The target is a DUF7674 domain-containing protein, and the sequence used here may be just one domain of it.

Target sequence: MKQFNESLVRKMERLASITISSLQLGKKARTKRCLALADELLSKGNEEMKNAITNVYLYSVSHYLELNRYPISKMLPVTLRNEYVKQINTSGV

Starting minibinder, 65 residues: DEKEFELDLLDLLVAVLNGEIDSPEARRRLAELRKKYGEEIFKAYAEKFGLNPDELEEKIASDDD

Predicted starting complex, target first:
């Protein structure tokens, strides 16, 4: 269980890195595929997967998008977008 | 185990997304995972995500820039 969670966290860190790298390189199709995979995992994954997507993948990717003023709402698929909005609402402001 | 299948599948998907392997190699590796873990786990995973096995294979194999 603990080893599985650590492996999952590493994989989500890598997926976030690939997403950000793809954005930096202008690889729009790859960016969309990375976001779609993460969206599917968040939508249909178990609780451990959802936590990894939310706390690792989405945290890193949304932070990058905010810092670089990307249109986050237009770029995020629906499940990731809903989670991002929930996080904004929970943190206030 | 289903959790170990999930980890191996994620490794495969990440390799495809990073451009490390092409579609023919992705199909080969997916076939190996299917053989290693069995058809039952493969179908259960595809069904969990609302896909049939062909859709899962297509999704993985068509992952290009």
């Amino acid at each position: 269980m603990k080893q599985f969670n650590e492996s999952l966290v590493r994989k989500m860190e890598r997926l976030a890195s690939i997403t950000i790298s793809s954005l930096q390189l202008g690889k729009k199709a790859r960016t969309k595929r990375c976001l779609a995979l993460a969206d599917e995992l968040l939508s249909k994954g178990n609780e451990e997967m959802k936590n990894a997507i939310t706390n690792v993948y989405l945290y890193s990717v949304s932070h990058y998008l905010e810092l670089n003023r990307y249109p986050i709402s237009k770029m995020l698929p629906v499940t990731l977008r809903n989670e991002y909005v929930k996080q904004i609402n929970t943190s206030g402001v | 185990d289903e959790k170990e299948f999930e980890l191996d599948l994620l490794d495969l998907l990440v390799a495809v997304l990073n451009g490390e392997i092409d579609s023919p190699e992705a199909r080969r590796r997916l076939a190996e995972l299917r053989k290693k873990y069995g058809e039952e786990i493969f179908k259960a995973y595809a069904e969990k995500f609302g896909l049939n096995p062909d859709e899962l294979e297509e999704k993985i194999a068509s992952d290009d820039d």

The site on the target is mostly helical. It mixes hydrophobic side chains, such as F4, L8, M12, I18, L37 and L41, with charged ones, including K11, R14, R30, R33 and E40. The binder meets it mainly through helix 1, with further contacts from helices 3 and 4. Every structure here, and every gain, loss or tie, is computed rather than measured.

## Step 1: F49Y

Q: Binder F49, in helix 3, rests against target E40, L41 and K44, and its backbone hydrogen-bonds to K44. Suppose F49Y is present. Does it make a poorer binder?

A: Yes, a poorer one is predicted, with no dependable bound arrangement. Tyrosine adds only a hydroxyl, so this spot may lack the room or a polar partner for it.

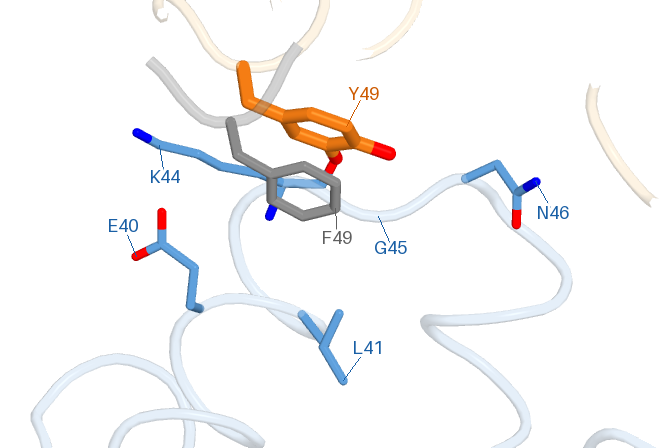
F49Y near target E40, L41 and K44, with the old side chain gray, the new one orange and target residues blue. Each close-up shows one of several predicted models, with close polar atoms joined by dashes; the description keeps to bonds found in a majority of the models.

## Step 2: D65S

Q: The binder's last residue, D65, grazes target A29 and R30. Does D65S strengthen binding?

A: No, predicted binding gets weaker, and the binder's placement becomes uncertain. Serine removes a negative charge near an arginine, perhaps costing an attraction that needs no close contact.

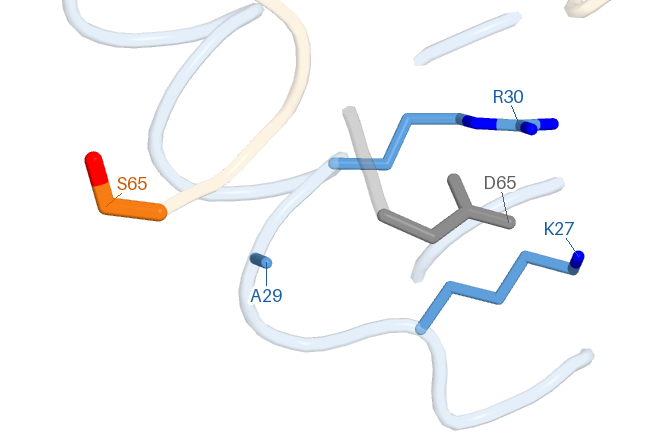
D65S overlaid on the earlier pose, beside target K27, A29 and R30.

## Step 3: I60E

Q: Binder I60, in helix 4, has no lasting contact with the target. Should I60E count as a gain-of-binding mutation?

A: No, it is expected to lose binding. No reliable complex emerges, and contacts do not explain the loss. Isoleucine may help support the binder's own fold.

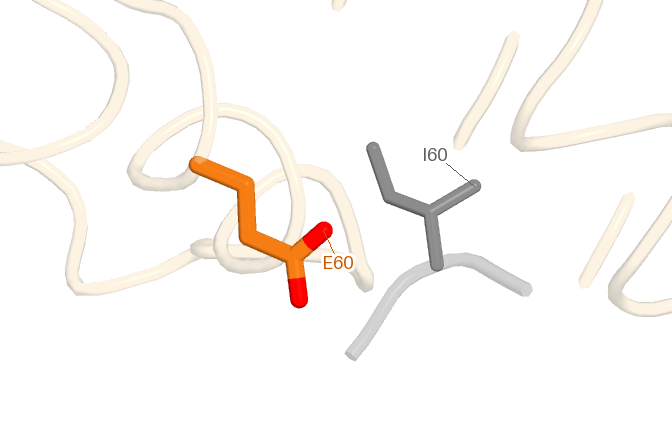
I60E overlaid on the earlier pose, with no target residue close enough to draw.

## Step 4: N18Y

Q: Binder N18, at the end of helix 1, lies against target I18. Would N18Y bind any differently from the best design so far?

A: Yes, more weakly in the prediction, which leaves its contacts unresolved. An aromatic ring might seem a good partner for isoleucine, but it may be too bulky here.

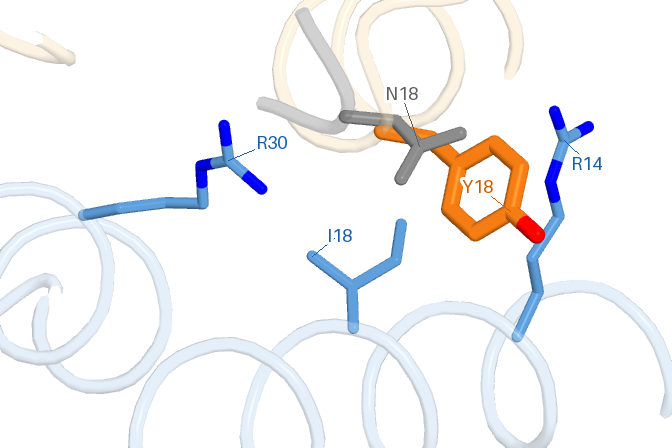
N18Y beside target R14, I18 and R30.

## Step 5: L10E

Q: Binder L10, in helix 1, nestles against target K11 and M12. Would L10E disrupt binding?

A: Yes, modelled binding is severely disrupted, with no trustworthy placement. Despite the nearby lysine, this patch probably favors hydrocarbon: burying a carboxylate strips away its water at a high cost.

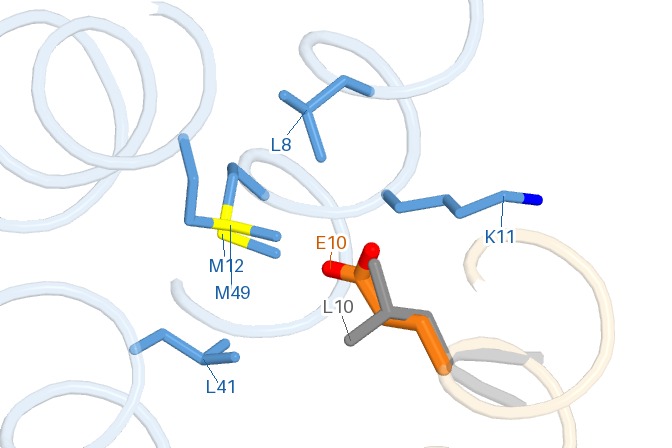
L10E overlaid on the earlier pose, among target L8, K11, M12, L41 and M49.

## Step 6: L7S

Q: Binder L7, in helix 1, touches target F4, S7, L8 and K11. Suppose L7S is present. Is the binder poorer for it?

A: No, it is predicted to be about as good as before. The serine hydrogen-bonds to target K11, which may offset the lost packing. The mutation is not carried forward.

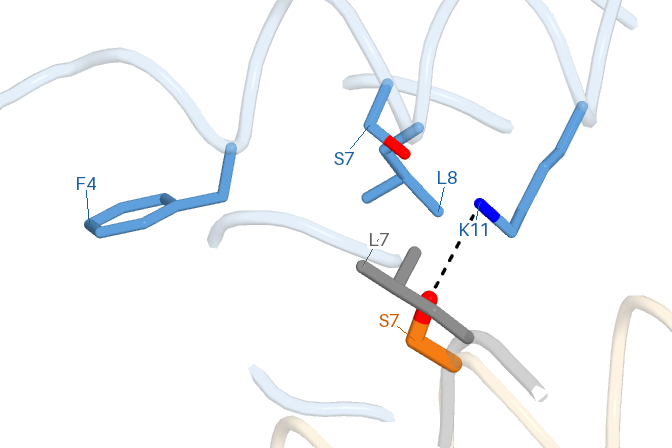
L7S facing target F4, S7, L8 and K11.

## Step 7: K48H

Q: Binder K48, in helix 3, only brushes target K44 and N46. Does K48H strengthen binding?

A: No, computed binding gets much weaker, and the complex is poorly defined. Such light contacts do not explain so large a loss.

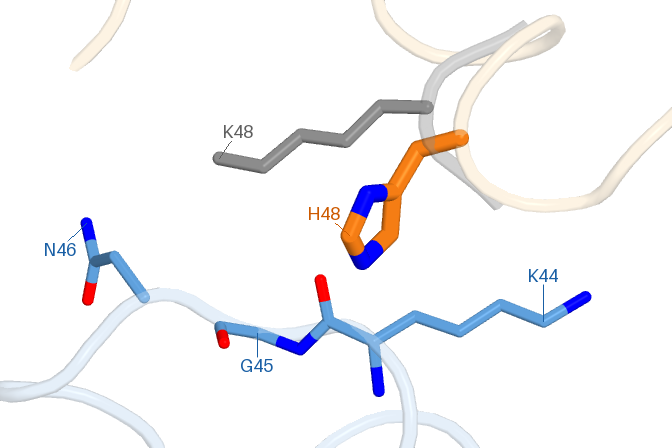
K48H overlaid on the earlier pose, near target K44, G45 and N46.

## Step 8: L7P

Q: Binder L7 still sits against target F4, S7, L8 and K11. Should L7P be considered a gain-of-binding mutation?

A: No, it loses a great deal of predicted binding and cannot be placed with confidence. Since serine is tolerated, lost packing alone is an unlikely cause. Proline lacks a backbone amide hydrogen and probably distorts helix 1.

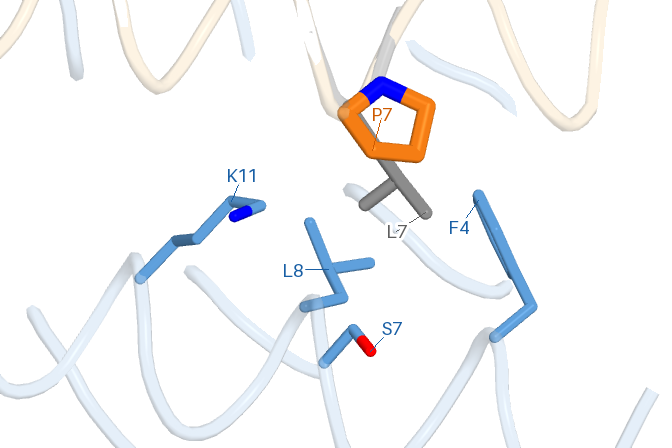
L7P overlaid on the earlier pose, against target F4, S7, L8 and K11.

## Step 9: E20D

Q: Binder E20, in the loop after helix 1, forms a salt bridge with target R14. Would E20D leave the binder binding any differently?

A: Yes, it is expected to bind more weakly, in an uncertain orientation. Aspartate keeps the charge but is one carbon shorter, which suggests that reach matters for this bridge.

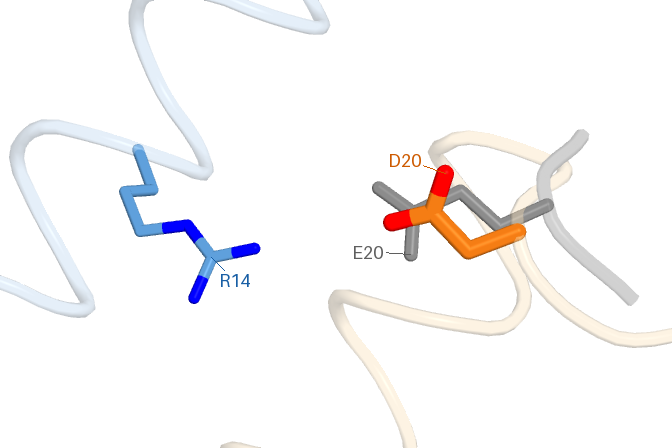
E20D beside target R14.

## Step 10: G19E

Q: Binder G19, in the same loop, makes glancing contact with target R30. Would G19E disrupt binding?

A: No, predicted binding looks undisturbed. The glutamate skims target K27 and R30, while binder L17 loses its backbone hydrogen bond to R30 and binder F49 loses contact with target E40. A weak attraction may balance those losses. Glycine stays.

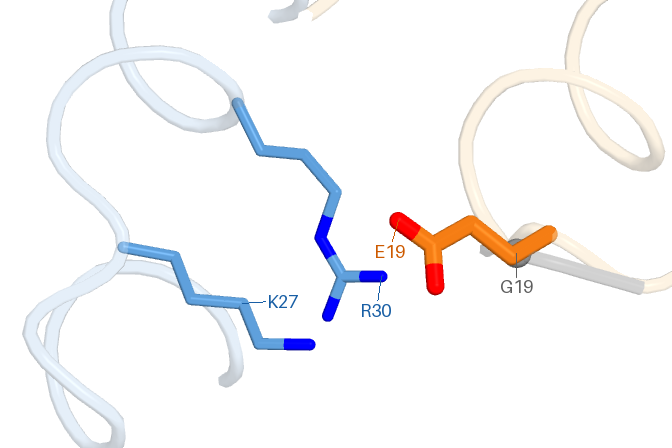
G19E near target K27 and R30.

## Step 11: D65Q

Q: Binder D65 lies at the fringe of target A29 and R30. Suppose D65Q is present. Does the binder become poorer?

A: Yes, by prediction, and its contacts cannot be read reliably. Both small serine and longer glutamine fall short here, pointing to the missing charge more than to size.

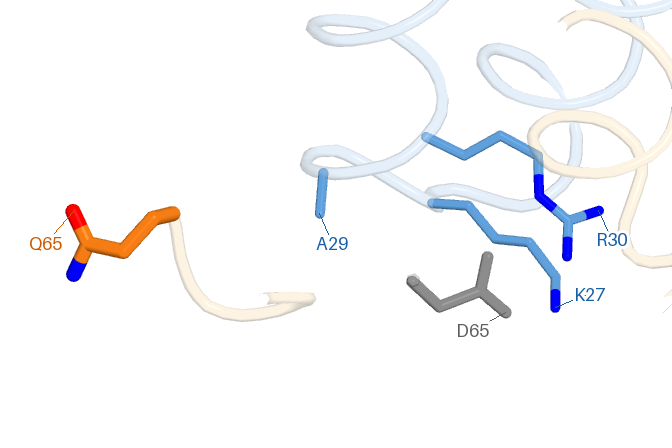
D65Q overlaid on the earlier pose, beside target K27, A29 and R30.

## Step 12: V14N

Q: Binder V14, in helix 1, leans on target R14. Does V14N strengthen binding?

A: Yes, it greatly strengthens predicted binding, replacing the starting sequence as the best design so far. The asparagine hydrogen-bonds to the backbone of target K11 and fits against target R14 and I18. Its amide probably supplies a directional anchor that valine cannot offer.

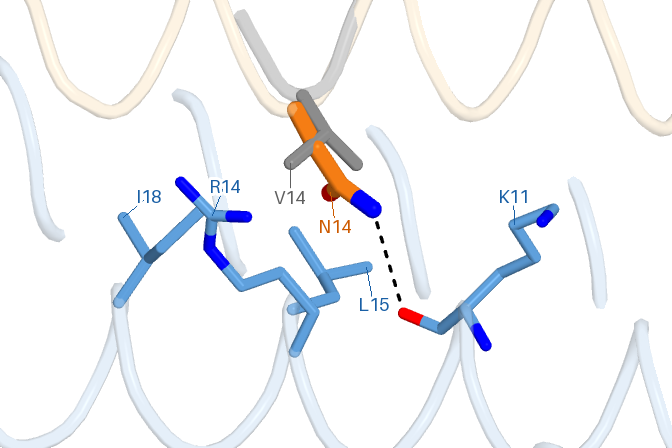
V14N among target K11, R14, L15 and I18.

## Step 13: D63M

Q: Binder D63, in helix 4, pairs with target R33 in the starting design but has no steady partner once V14N is present. Should D63M count as a gain-of-binding mutation?

A: Yes, it gains modelled binding and is kept alongside V14N. Methionine lightly touches target R33 and L37. Its flexible, nonpolar chain may suit this edge, though such faint contacts explain little.

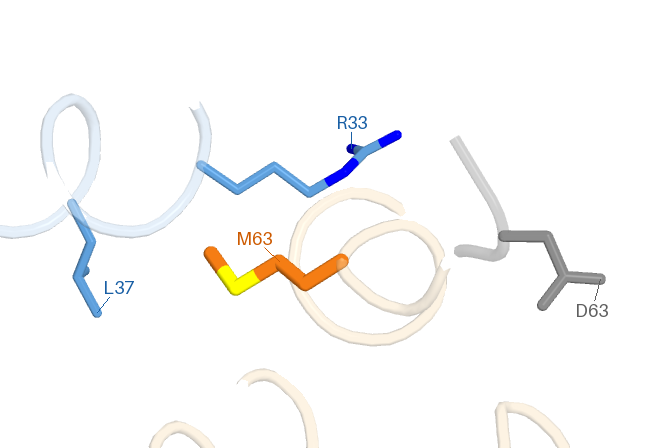
D63M near target R33 and L37, with the old binder overlaid on the new pose.

## Step 14: L7K

Q: Binder L7 retains its contacts with target F4, S7, L8 and K11. Would L7K bind any differently from the best design so far?

A: Yes, far more weakly, as computed. Lysine hydrogen-bonds to target N5 and still meets target S7 and K11, but leaves F4 and L8. Serine gives up that packing without penalty in the starting design, so positive charge beside target K11 is the likelier problem.

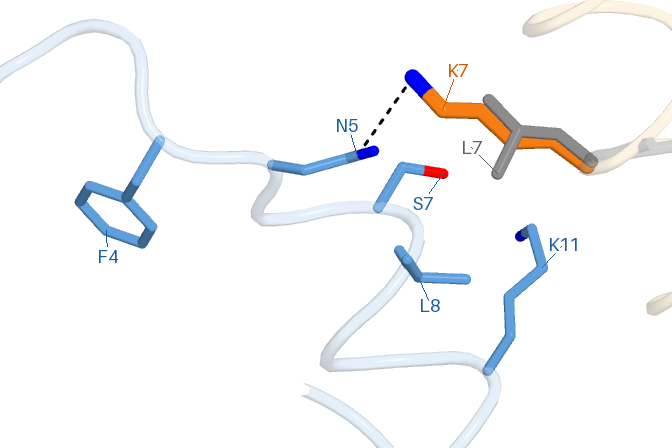
L7K facing target F4, N5, S7, L8 and K11.

## Step 15: K59Y

Q: Binder K59, in helix 4, makes a salt bridge with target E40. Would K59Y disrupt binding?

A: Yes, predicted binding is badly disrupted. The binder shifts, putting the tyrosine against target F4. Binder K3 and L7 both lose F4, and L7 also loses target S7. The salt bridge probably helps hold the binder in register.

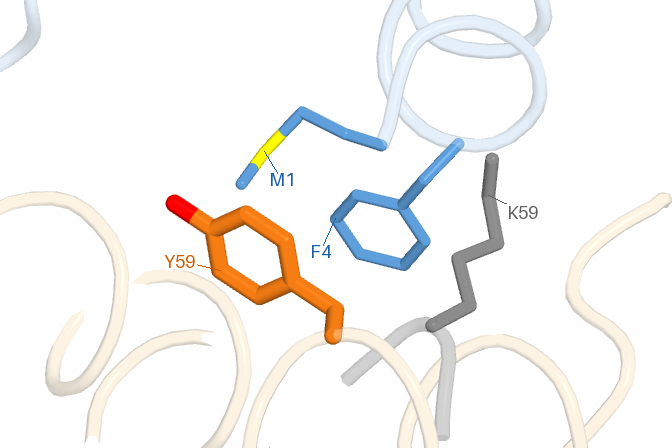
K59Y near target M1 and F4, with the old binder overlaid on the new pose.

## Step 16: D64N

Q: Binder D64, in the tail, just reaches target R33. Suppose D64N is present. Is the result a poorer binder?

A: No, it is expected to be about as good. Asparagine hydrogen-bonds to target R33 through both backbone and side chain, perhaps making up for the lost charge. Aspartate is retained.

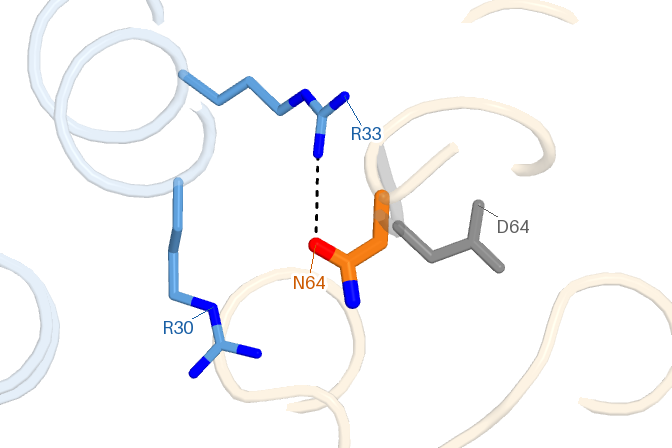
D64N beside target R30 and R33.

## Step 17: D1S

Q: The binder's first residue, D1, makes no persistent contact with the target. Does D1S strengthen binding?

A: Yes, it strengthens predicted binding and joins V14N and D63M. Serine has no steady target partner either, so the contacts leave this gain unexplained.

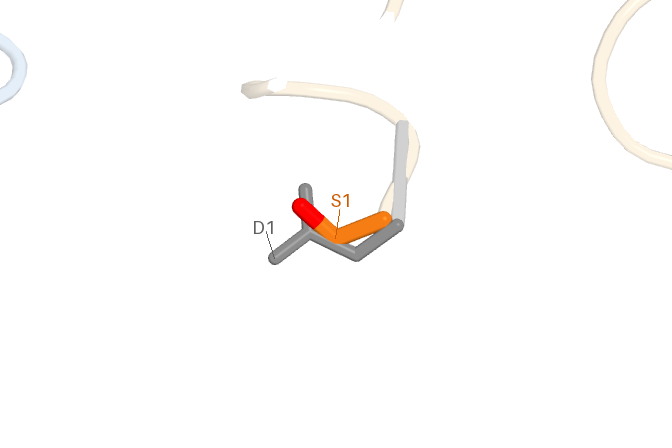
D1S, with no target residue near enough to show.

## Step 18: K3I

Q: Binder K3, in helix 1, rests on target F4 and, in the best design so far, forms a salt bridge with target E48. Should K3I be considered a gain-of-binding mutation?

A: No, computed binding falls sharply, and no convincing complex remains. Isoleucine could plausibly meet the aromatic ring, but it cannot pair with glutamate, which may account for the loss.

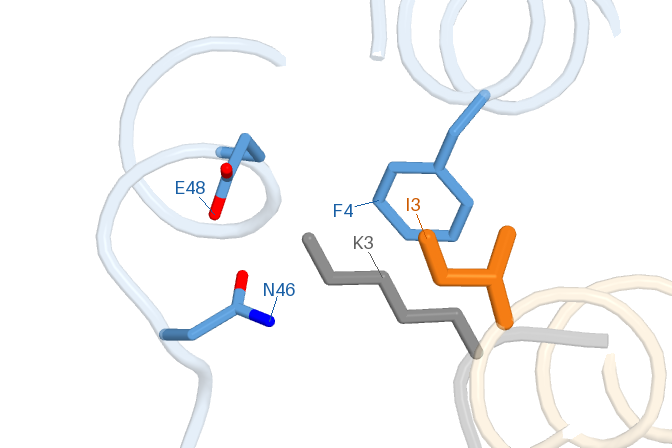
K3I overlaid on the earlier pose, near target F4, N46 and E48.

## What this target wants

The best design overall carries D1S, V14N and D63M. It is predicted to bind far better than the starting design, with a confidently modelled interface.

Final sequence: SEKEFELDLLDLLNAVLNGEIDSPEARRRLAELRKKYGEEIFKAYAEKFGLNPDELEEKIASMDD

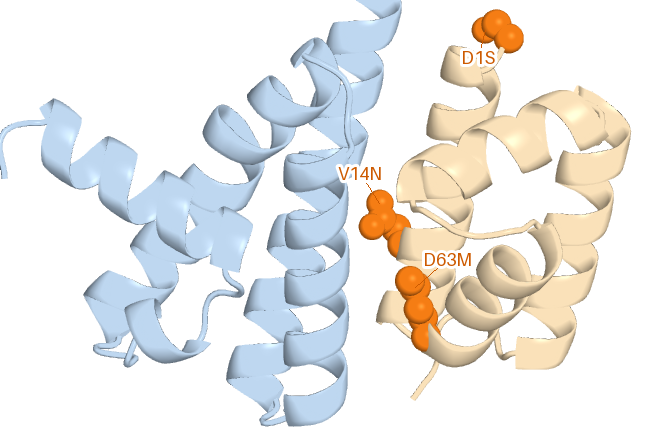
The final complex, with the target pale blue, the binder pale orange and the side chains changed by D1S, V14N and D63M as orange spheres.

The predictions favor an interface carried by binder helix 1. Leucines at 10, 13 and 17 cover target M12, L37 and C34, while asparagine at 14 hydrogen-bonds to the target's backbone. Binder position 7 accepts leucine or serine, and position 18 prefers asparagine to tyrosine. In helix 3, position 49 favors phenylalanine's plain ring.

Around that center, the modelled interface matches charges: binder K3 and K59 pair with target E48 and E40, binder D11 and E20 with target K11 and R14, and binder D65, in the final complex, with target R30 and R33. Binder S1, K48 and M63 are also favored, for less evident reasons.

The predictions argue against proline or lysine at binder position 7, a carboxylate at 10 or 60, a shorter acid at 20, and removing the charge at 3, 59 or 65.